# Tuning a nanobody against a Corynebacterium DUF4259 protein

The target was a DUF4259 domain-containing protein from Corynebacterium, possibly one domain of a longer chain. The binder was a nanobody (VHH).

Target sequence: MGFWDVGPFDNSAALELVEDLRAGRFSLDVFRFRCAGSAAPDADDAAVVIALNALLTRPEERPAGIGEAELAEIDTAFNRSWLRKQAREILDAEHSSLYAHWEATGEAEEWVRATRGLTRILR

Starting nanobody: QVQLVESGGGLVQPGGSLRLSCAASGSVSSIYIMGWYRQAPGEQRESVASMIDNGNTLYADSVKGRFTISRDNAKNTVALQMNSLKPEDTAVYYCHANADVGGDDEEYWGQGTQVTVSS

Structure prediction before any mutation:
């Protein structure tokens, strides 16, 4: 798997999202539509959700090249609401492949603390 | 506290058309996405079409050009016009909505309506 730490950008899926945002290739509407067939996102899609929540809630910690222009179509009230719900489901041990990944490494508690802190404001 | 009621399903021959309708009631001002999913026996539920509250629409590749989602004069009613139907479109079709209820995104599902495309 492309995860090397518990932070929101410490994985390959999040870094790919950042590149797609820089290039104007990412659409949350399309991402959301594609994810709708699953009960919960797979680990890579979950990582994208978490990274998006971090981008919206921590503007001073955004990767280089990601400003308000790159996030303009994403940063809406109902997109924030949707992302918050997805993050809540990702943190639910019964439904999340990403949660299961962190349980297997023994790092679930650390990851939960890091992840809940990033999405709390969107509630 | 949104209820979704589908109608318009049925049996149709290949190449035929059906129009599905979904009416939302209850706290409908909170809805920001309405759309259609389908599930065939033994398969995962898949998204078919959605309408975002800004008017944008999305379609599964398998239905593009054949299906059209629209919002009629009632803001909380969506329809799915299904043309050039194929046996592969046979499924239970579900209306779905995302709503912002008390600051949380909530999902609502209709009971489903059967569409059967059979020669």
């Amino acid at each position: 798997m492309g995860f090397w730490d518990v932070g929101p950008f410490d994985n390959s899926a999040a870094l790919e999202l950042v590149e797609d945002l820089r290039a104007g290739r990412f659409s949350l509407d399309v991402f959301r539509f594609r994810c709708a067939g699953s009960a919960a996102p797979d680990a890579d899609d979950a990582a994208v959700v978490i990274a998006l929540n971090a981008l919206l809630t921590r503007p001073e910690e955004r990767p280089a090249g990601i400003g308000e222009a790159e996030l303009a179509e994403i940063d809406t009230a109902f997109n924030r609401s949707w992302l918050r719900k997805q993050a809540r489901e990702i943190l639910d041990a019964e439904h999340s492949s990403l949660y299961a990944h962190w349980e297997a490494t023994g790092e679930a508690e650390e990851w939960v603390r890091a992840t809940r802190g990033l999405t709390r404001i969107l509630r | 506290q949104v209820q979704l009621v589908e109608s318009g399903g049925g049996l149709v021959q290949p190449g035929g058309s059906l129009r599905l309708s979904c009416a939302a009631s209850g706290s409908v001002s909170s809805i920001y996405i309405m759309g259609w999913y389908r599930q065939a026996p033994g398969e995962q539920r898949e998204s078919v079409a959605s309408m975002i509250d800004n008017g944008n629409t999305l379609y599964a590749d398998s239905v593009k050009g054949r299906f059209t989602i629209s919002r009629d004069n009632a803001k909380n009613t969506v329809a799915l016009q299904m043309n050039s139907l194929k046996p592969e479109d046979t499924a239970v079709y579900y209306c779905h909505a995302n709503a912002d209820v008390g600051g949380d995104d909530e999902e609502y599902w209709g009971q489903g309506t059967q569409v059967t495309v059979s020669s």

Numbering runs sequentially along each chain, without an antibody scheme. The target site comprised two helical stretches, one bearing D29, V30, R32, F33 and R34 and the other A77, F78, S81, W82 and K85, along with loop residues A36 and G37.

At the start, the binder's CDR1 residues Y32 and I33 rested on target F78 and R32, respectively. In CDR2, S50, I52 and L58 together covered target D29, V30 and F33. Framework Y37 met target A36, framework S47 hydrogen-bonded to the backbone of target F33, and CDR3 residue D105 reached target S81 and W82.

All structures and binding outcomes here were computed, not measured. Each variant was built from the baseline, the best design so far, and compared with it. Mutations always refer to the binder.

## 1. D104→G

Relative to the baseline, D104→G made the predicted interaction much weaker. This CDR3 aspartate had only grazed target S81 and R84, yet with glycine the binder could not be placed reliably. Glycine may have loosened the loop or removed a useful attraction to the arginine.

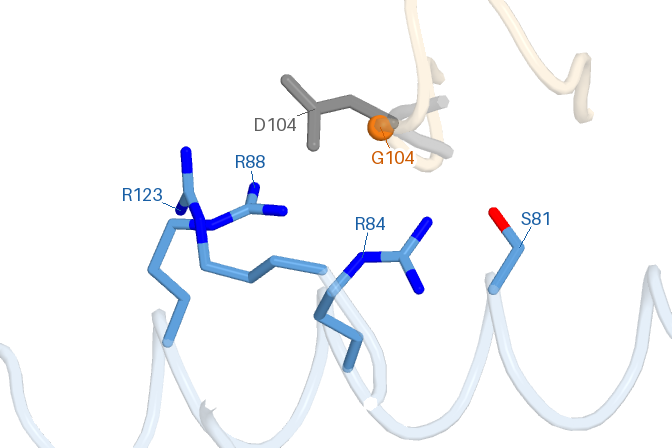
D104→G overlaid on the earlier pose near target S81 and R84, with the old side chain gray, the new residue orange and target residues blue. In every panel, a dashed line is a polar contact in that particular model; only those that persist from model to model count as bonds in the text.

## 2. S50→R

Following S50→R, the modelled complex showed severely impaired binding. The small CDR2 serine had sat against target F33, and the variant had no dependable pose. A long, charged arginine probably could not fit beside that ring.

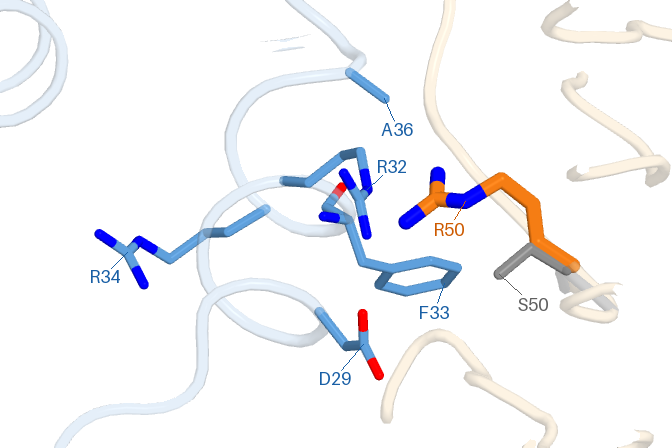
S50→R overlaid on the earlier pose, with target D29, R32 and F33.

## 3. S50→I

S50→I was likely a setback, though a milder one. Isoleucine would ordinarily suit an aromatic neighbour such as target F33, but the serine's contact gave way to an uncertain pose. With both a charged and a hydrophobic replacement losing, limited space seemed the likeliest cause.

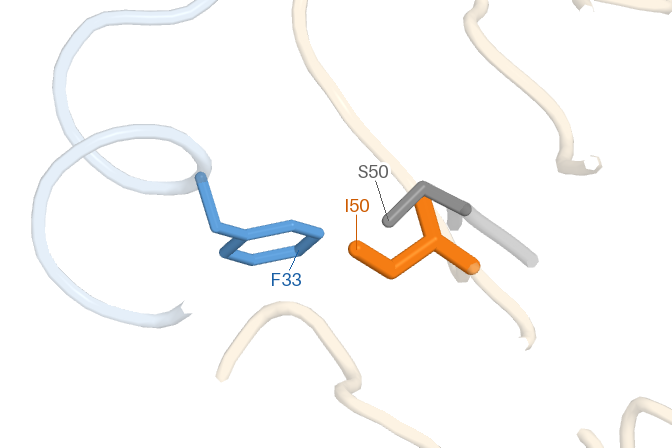
S50→I beside target F33.

## 4. D53→I

D53→I left predicted binding far weaker than the baseline's. This CDR2 aspartate had no consistent partner on the target, so the contacts did not explain why the variant lacked a reliable pose.

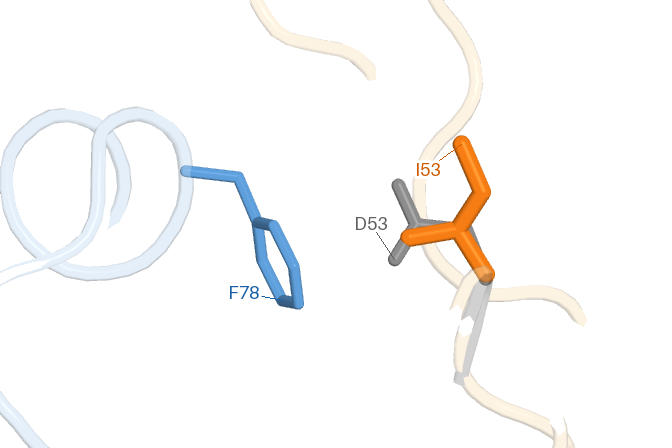
D53→I overlaid on the earlier pose, with target F78.

## 5. D100→Y

After D100→Y, computed binding fell sharply. D100, in CDR3, had made no lasting contact with the target, and the tyrosine variant could not be positioned with confidence. Again, the contacts offered no explanation.

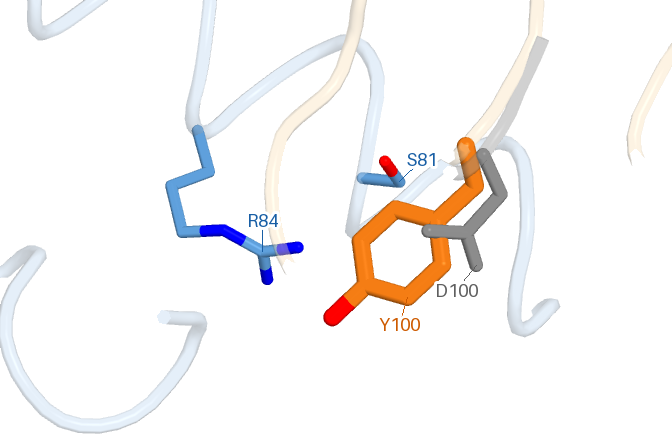
D100→Y overlaid on the earlier pose, with target S81 and R84.

## 6. I33→Y

I33→Y was predicted to be a major setback. The CDR1 isoleucine had leaned on target R32, whereas tyrosine yielded no trustworthy arrangement. Its larger ring may have crowded this part of the helix.

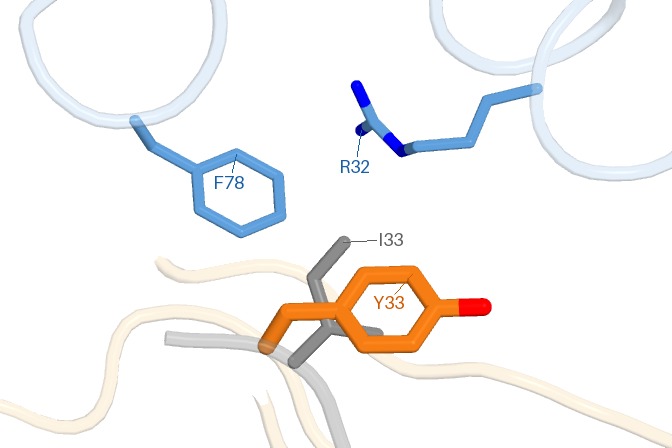
I33→Y with target R32 and F78.

## 7. L58→K + D100→E + D104→F

Compared with the baseline, L58→K + D100→E + D104→F greatly weakened the modelled interaction. Binder L58 had covered target D29, V30 and F33, while D104 brushed the target and D100 had no steady partner. The variant's pose was uncertain. Placing lysine's charge on a largely hydrophobic patch could have hurt, but the three effects could not be separated.

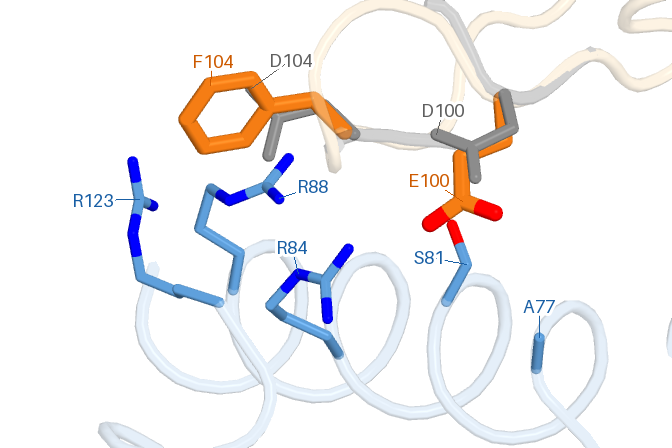
D104→F + D100→E overlaid on the earlier pose, with target A77, S81 and R84.

## 8. L58→M

With L58→M, the complex showed much poorer predicted binding. Methionine kept the position hydrophobic, yet no convincing pose emerged. This suggested that the patch formed by target D29, V30 and F33 favored leucine's branched shape over a more flexible chain.

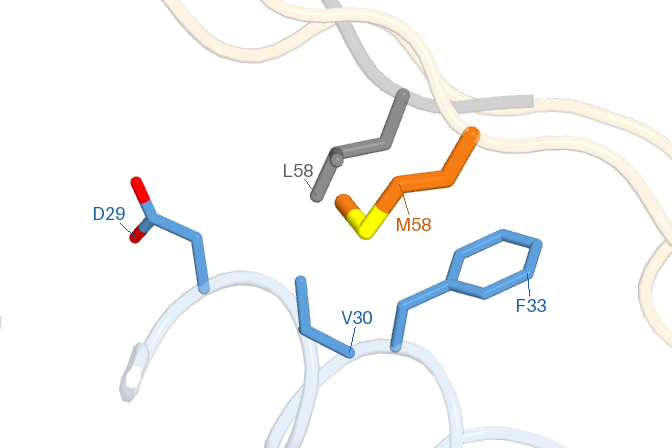
L58→M with target D29, V30 and F33.

## 9. I52→W + L58→F + E106→D

I52→W + L58→F + E106→D was likely a large step backward. Binder I52 and L58 had both touched target D29, while E106 in CDR3 only just reached target K85. Two added rings may have overfilled the CDR2 surface, but with no reliable pose, no single mutation could be blamed.

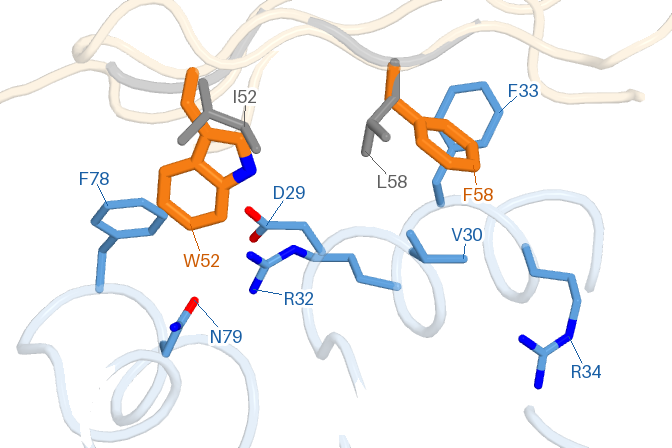
L58→F + I52→W overlaid on the earlier pose, with target D29, V30 and F33.

## 10. L58→R

Against the baseline, L58→R made the computed interaction far weaker. Arginine could in principle pair with target D29, but no settled pose replaced leucine's packing on D29, V30 and F33. The result fitted a preference for leucine's shape and nonpolar character.

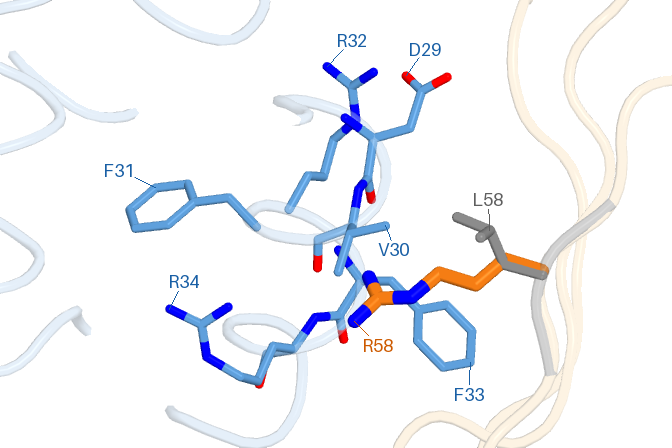
L58→R overlaid on the earlier pose, with target residues D29 through R34.

## 11. E107→Y

Following E107→Y, predicted binding was badly impaired. This CDR3 glutamate had made only glancing contact with target K85, and the variant could not be placed confidently. Lost charge attraction was a possible cause, though so light a contact gave little evidence. The starting design remained the baseline.

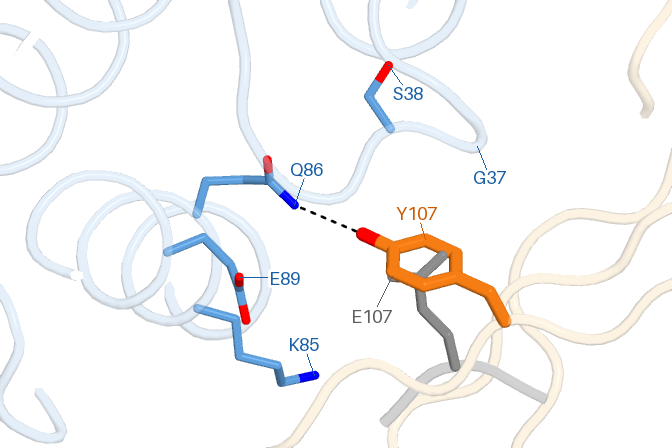
E107→Y with target G37, S38, K85, Q86 and E89.

## 12. D105→Y

D105→Y was predicted to be a large improvement. The CDR3 aspartate had touched target W82 and hydrogen-bonded through its backbone to target S81. Tyrosine lay against target F78 and made a backbone hydrogen bond to target K85. Next door, binder D104 gained a hydrogen bond to target S81 and a salt bridge with K85.

An aromatic ring probably suited this aromatic surface better than a carboxylate, which is costly to shield from water, and it may also have seated the neighbouring aspartate. This variant became the baseline.

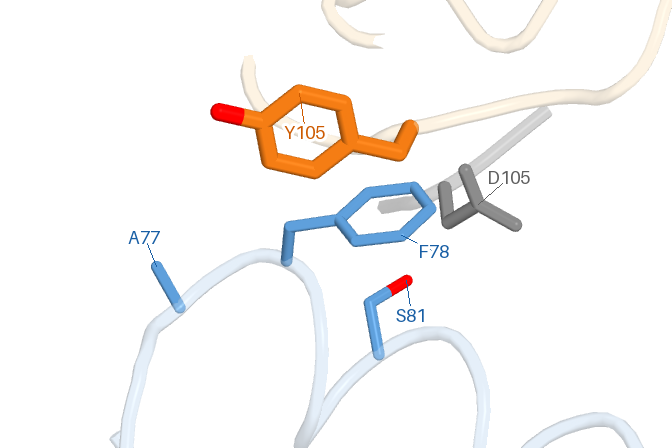
D105→Y with target A77, F78 and S81, the old binder overlaid on the new pose.

## 13. Y32→L + D104→N + Y105→R

Relative to the new baseline, Y32→L + D104→N + Y105→R made the predicted interaction much weaker. Binder L32 still met target F78, as did R105, which also touched target W82 and formed backbone hydrogen bonds to S81 and K85. Binder D100 gained contact with F78 too.

However, binder N104 offered only a hydrogen bond to target R84, where aspartate had bonded to S81 and formed salt bridges with R84 and K85. Removing a negative charge and adding a positive one beside these basic residues plausibly outweighed the packing, although neither change was isolated. The variant was dropped.

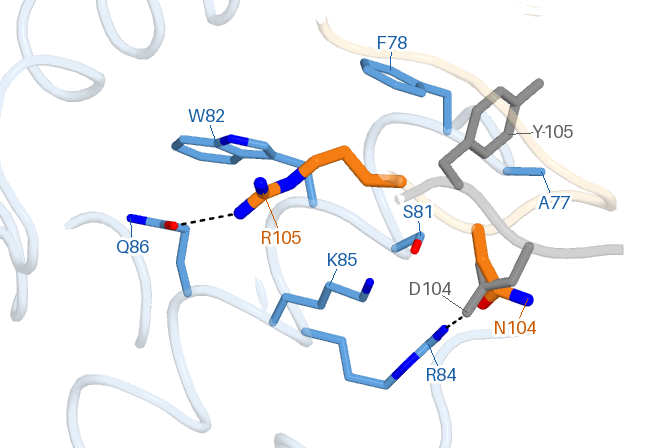
Y105→R + D104→N with target F78, S81, W82, R84 and K85.

## 14. N98→E

Following N98→E, the modelled complex showed improved binding. The CDR3 asparagine had rested on target F78, whereas the longer, negative glutamate formed a salt bridge with target R32. Binder Y32 gained packing and a hydrogen bond with target D29, and binder D100 picked up F78. Meanwhile, binder I33 lost contact with target F78, and binder L58 with target D29. The new polar pairings apparently more than repaid those losses, and the mutation joined the baseline.

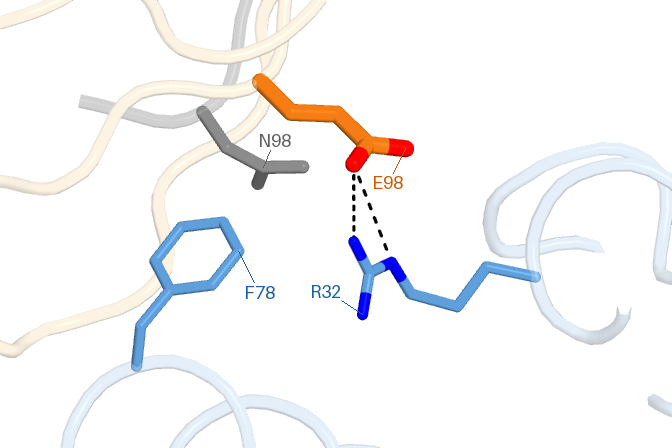
N98→E with target R32 and F78.

## 15. I33→A + I52→F + D100→N

I33→A + I52→F + D100→N was likely an improvement. Binder I33 had by now only skimmed target D29 and R32, and alanine made no regular contact. Binder F52 stayed against target D29, and N100 against target F78, like the residues they replaced. Shifting bulk from position 33 to 52 may have improved the fit, but the nearly unchanged contacts did not reveal which mutation helped. All three were carried forward.

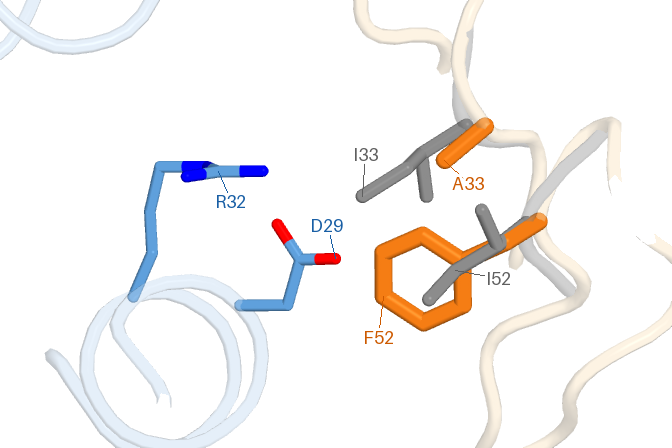
I52→F + I33→A with target D29 and R32.

## 16. Y32→D + A99→N + G103→A

Y32→D + A99→N + G103→A left the computed interaction far weaker than the baseline's. Binder D32 lost the tyrosine's hydrogen bond to target D29 and its packing against D29 and F78. In CDR3, position 99 still only grazed F78, while A103 lost glycine's backbone-to-backbone hydrogen bond with it. Binder D104 also let go of target S81 and K85, and Y105 of target R32.

Repulsion from target D29, or a loop shape that required glycine, could each have contributed. The baseline was kept.

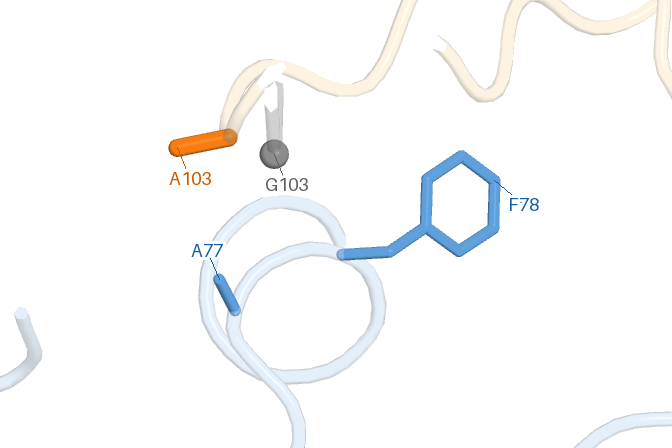
G103→A with target A77 and F78.

## The final design and what the target wants

The best design was variant 15, carrying I33→A + I52→F + N98→E + D100→N + D105→Y. It was predicted to bind far better than the start, with a confidently modelled interface.

Final nanobody: QVQLVESGGGLVQPGGSLRLSCAASGSVSSIYAMGWYRQAPGEQRESVASMFDNGNTLYADSVKGRFTISRDNAKNTVALQMNSLKPEDTAVYYCHAEANVGGDYEEYWGQGTQVTVSS

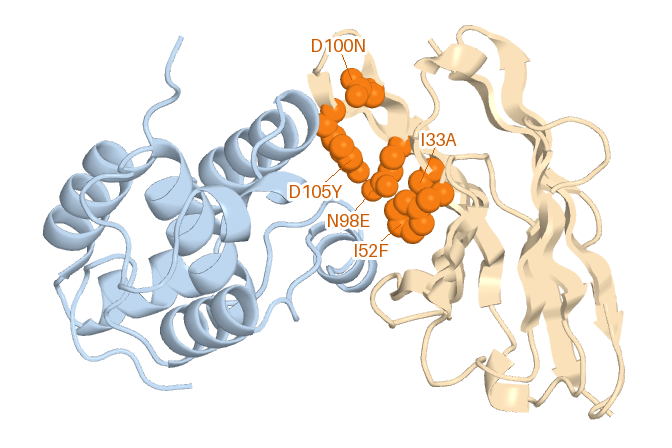
The final complex, with the target pale blue, the binder pale orange and side chains that differ from the start as orange spheres.

The predictions favored a binder that covered the target's aromatic residues and paired acids with the basic residues nearby. The clearest evidence was for tyrosine at binder position 105, against target F78 and W82, and glutamate at 98, opposite target R32. The favored design also kept D104 for target S81 and K85, G103 for its backbone bond to F78, and Y32 spanning D29 and F78, though G103 and Y32 were changed only alongside other positions.

Around target F33, the models favored a small serine at binder position 50 and leucine at 58, supported by the untested S47. Binder A33, F52 and N100 were favored as a group.

The predictions argued against bulk at binder positions 33 and 50, replacing L58 even with methionine, and removing the acid at 104. They also disfavored D53→I, D100→Y and E107→Y, so a residue with little direct contact was not necessarily free to change.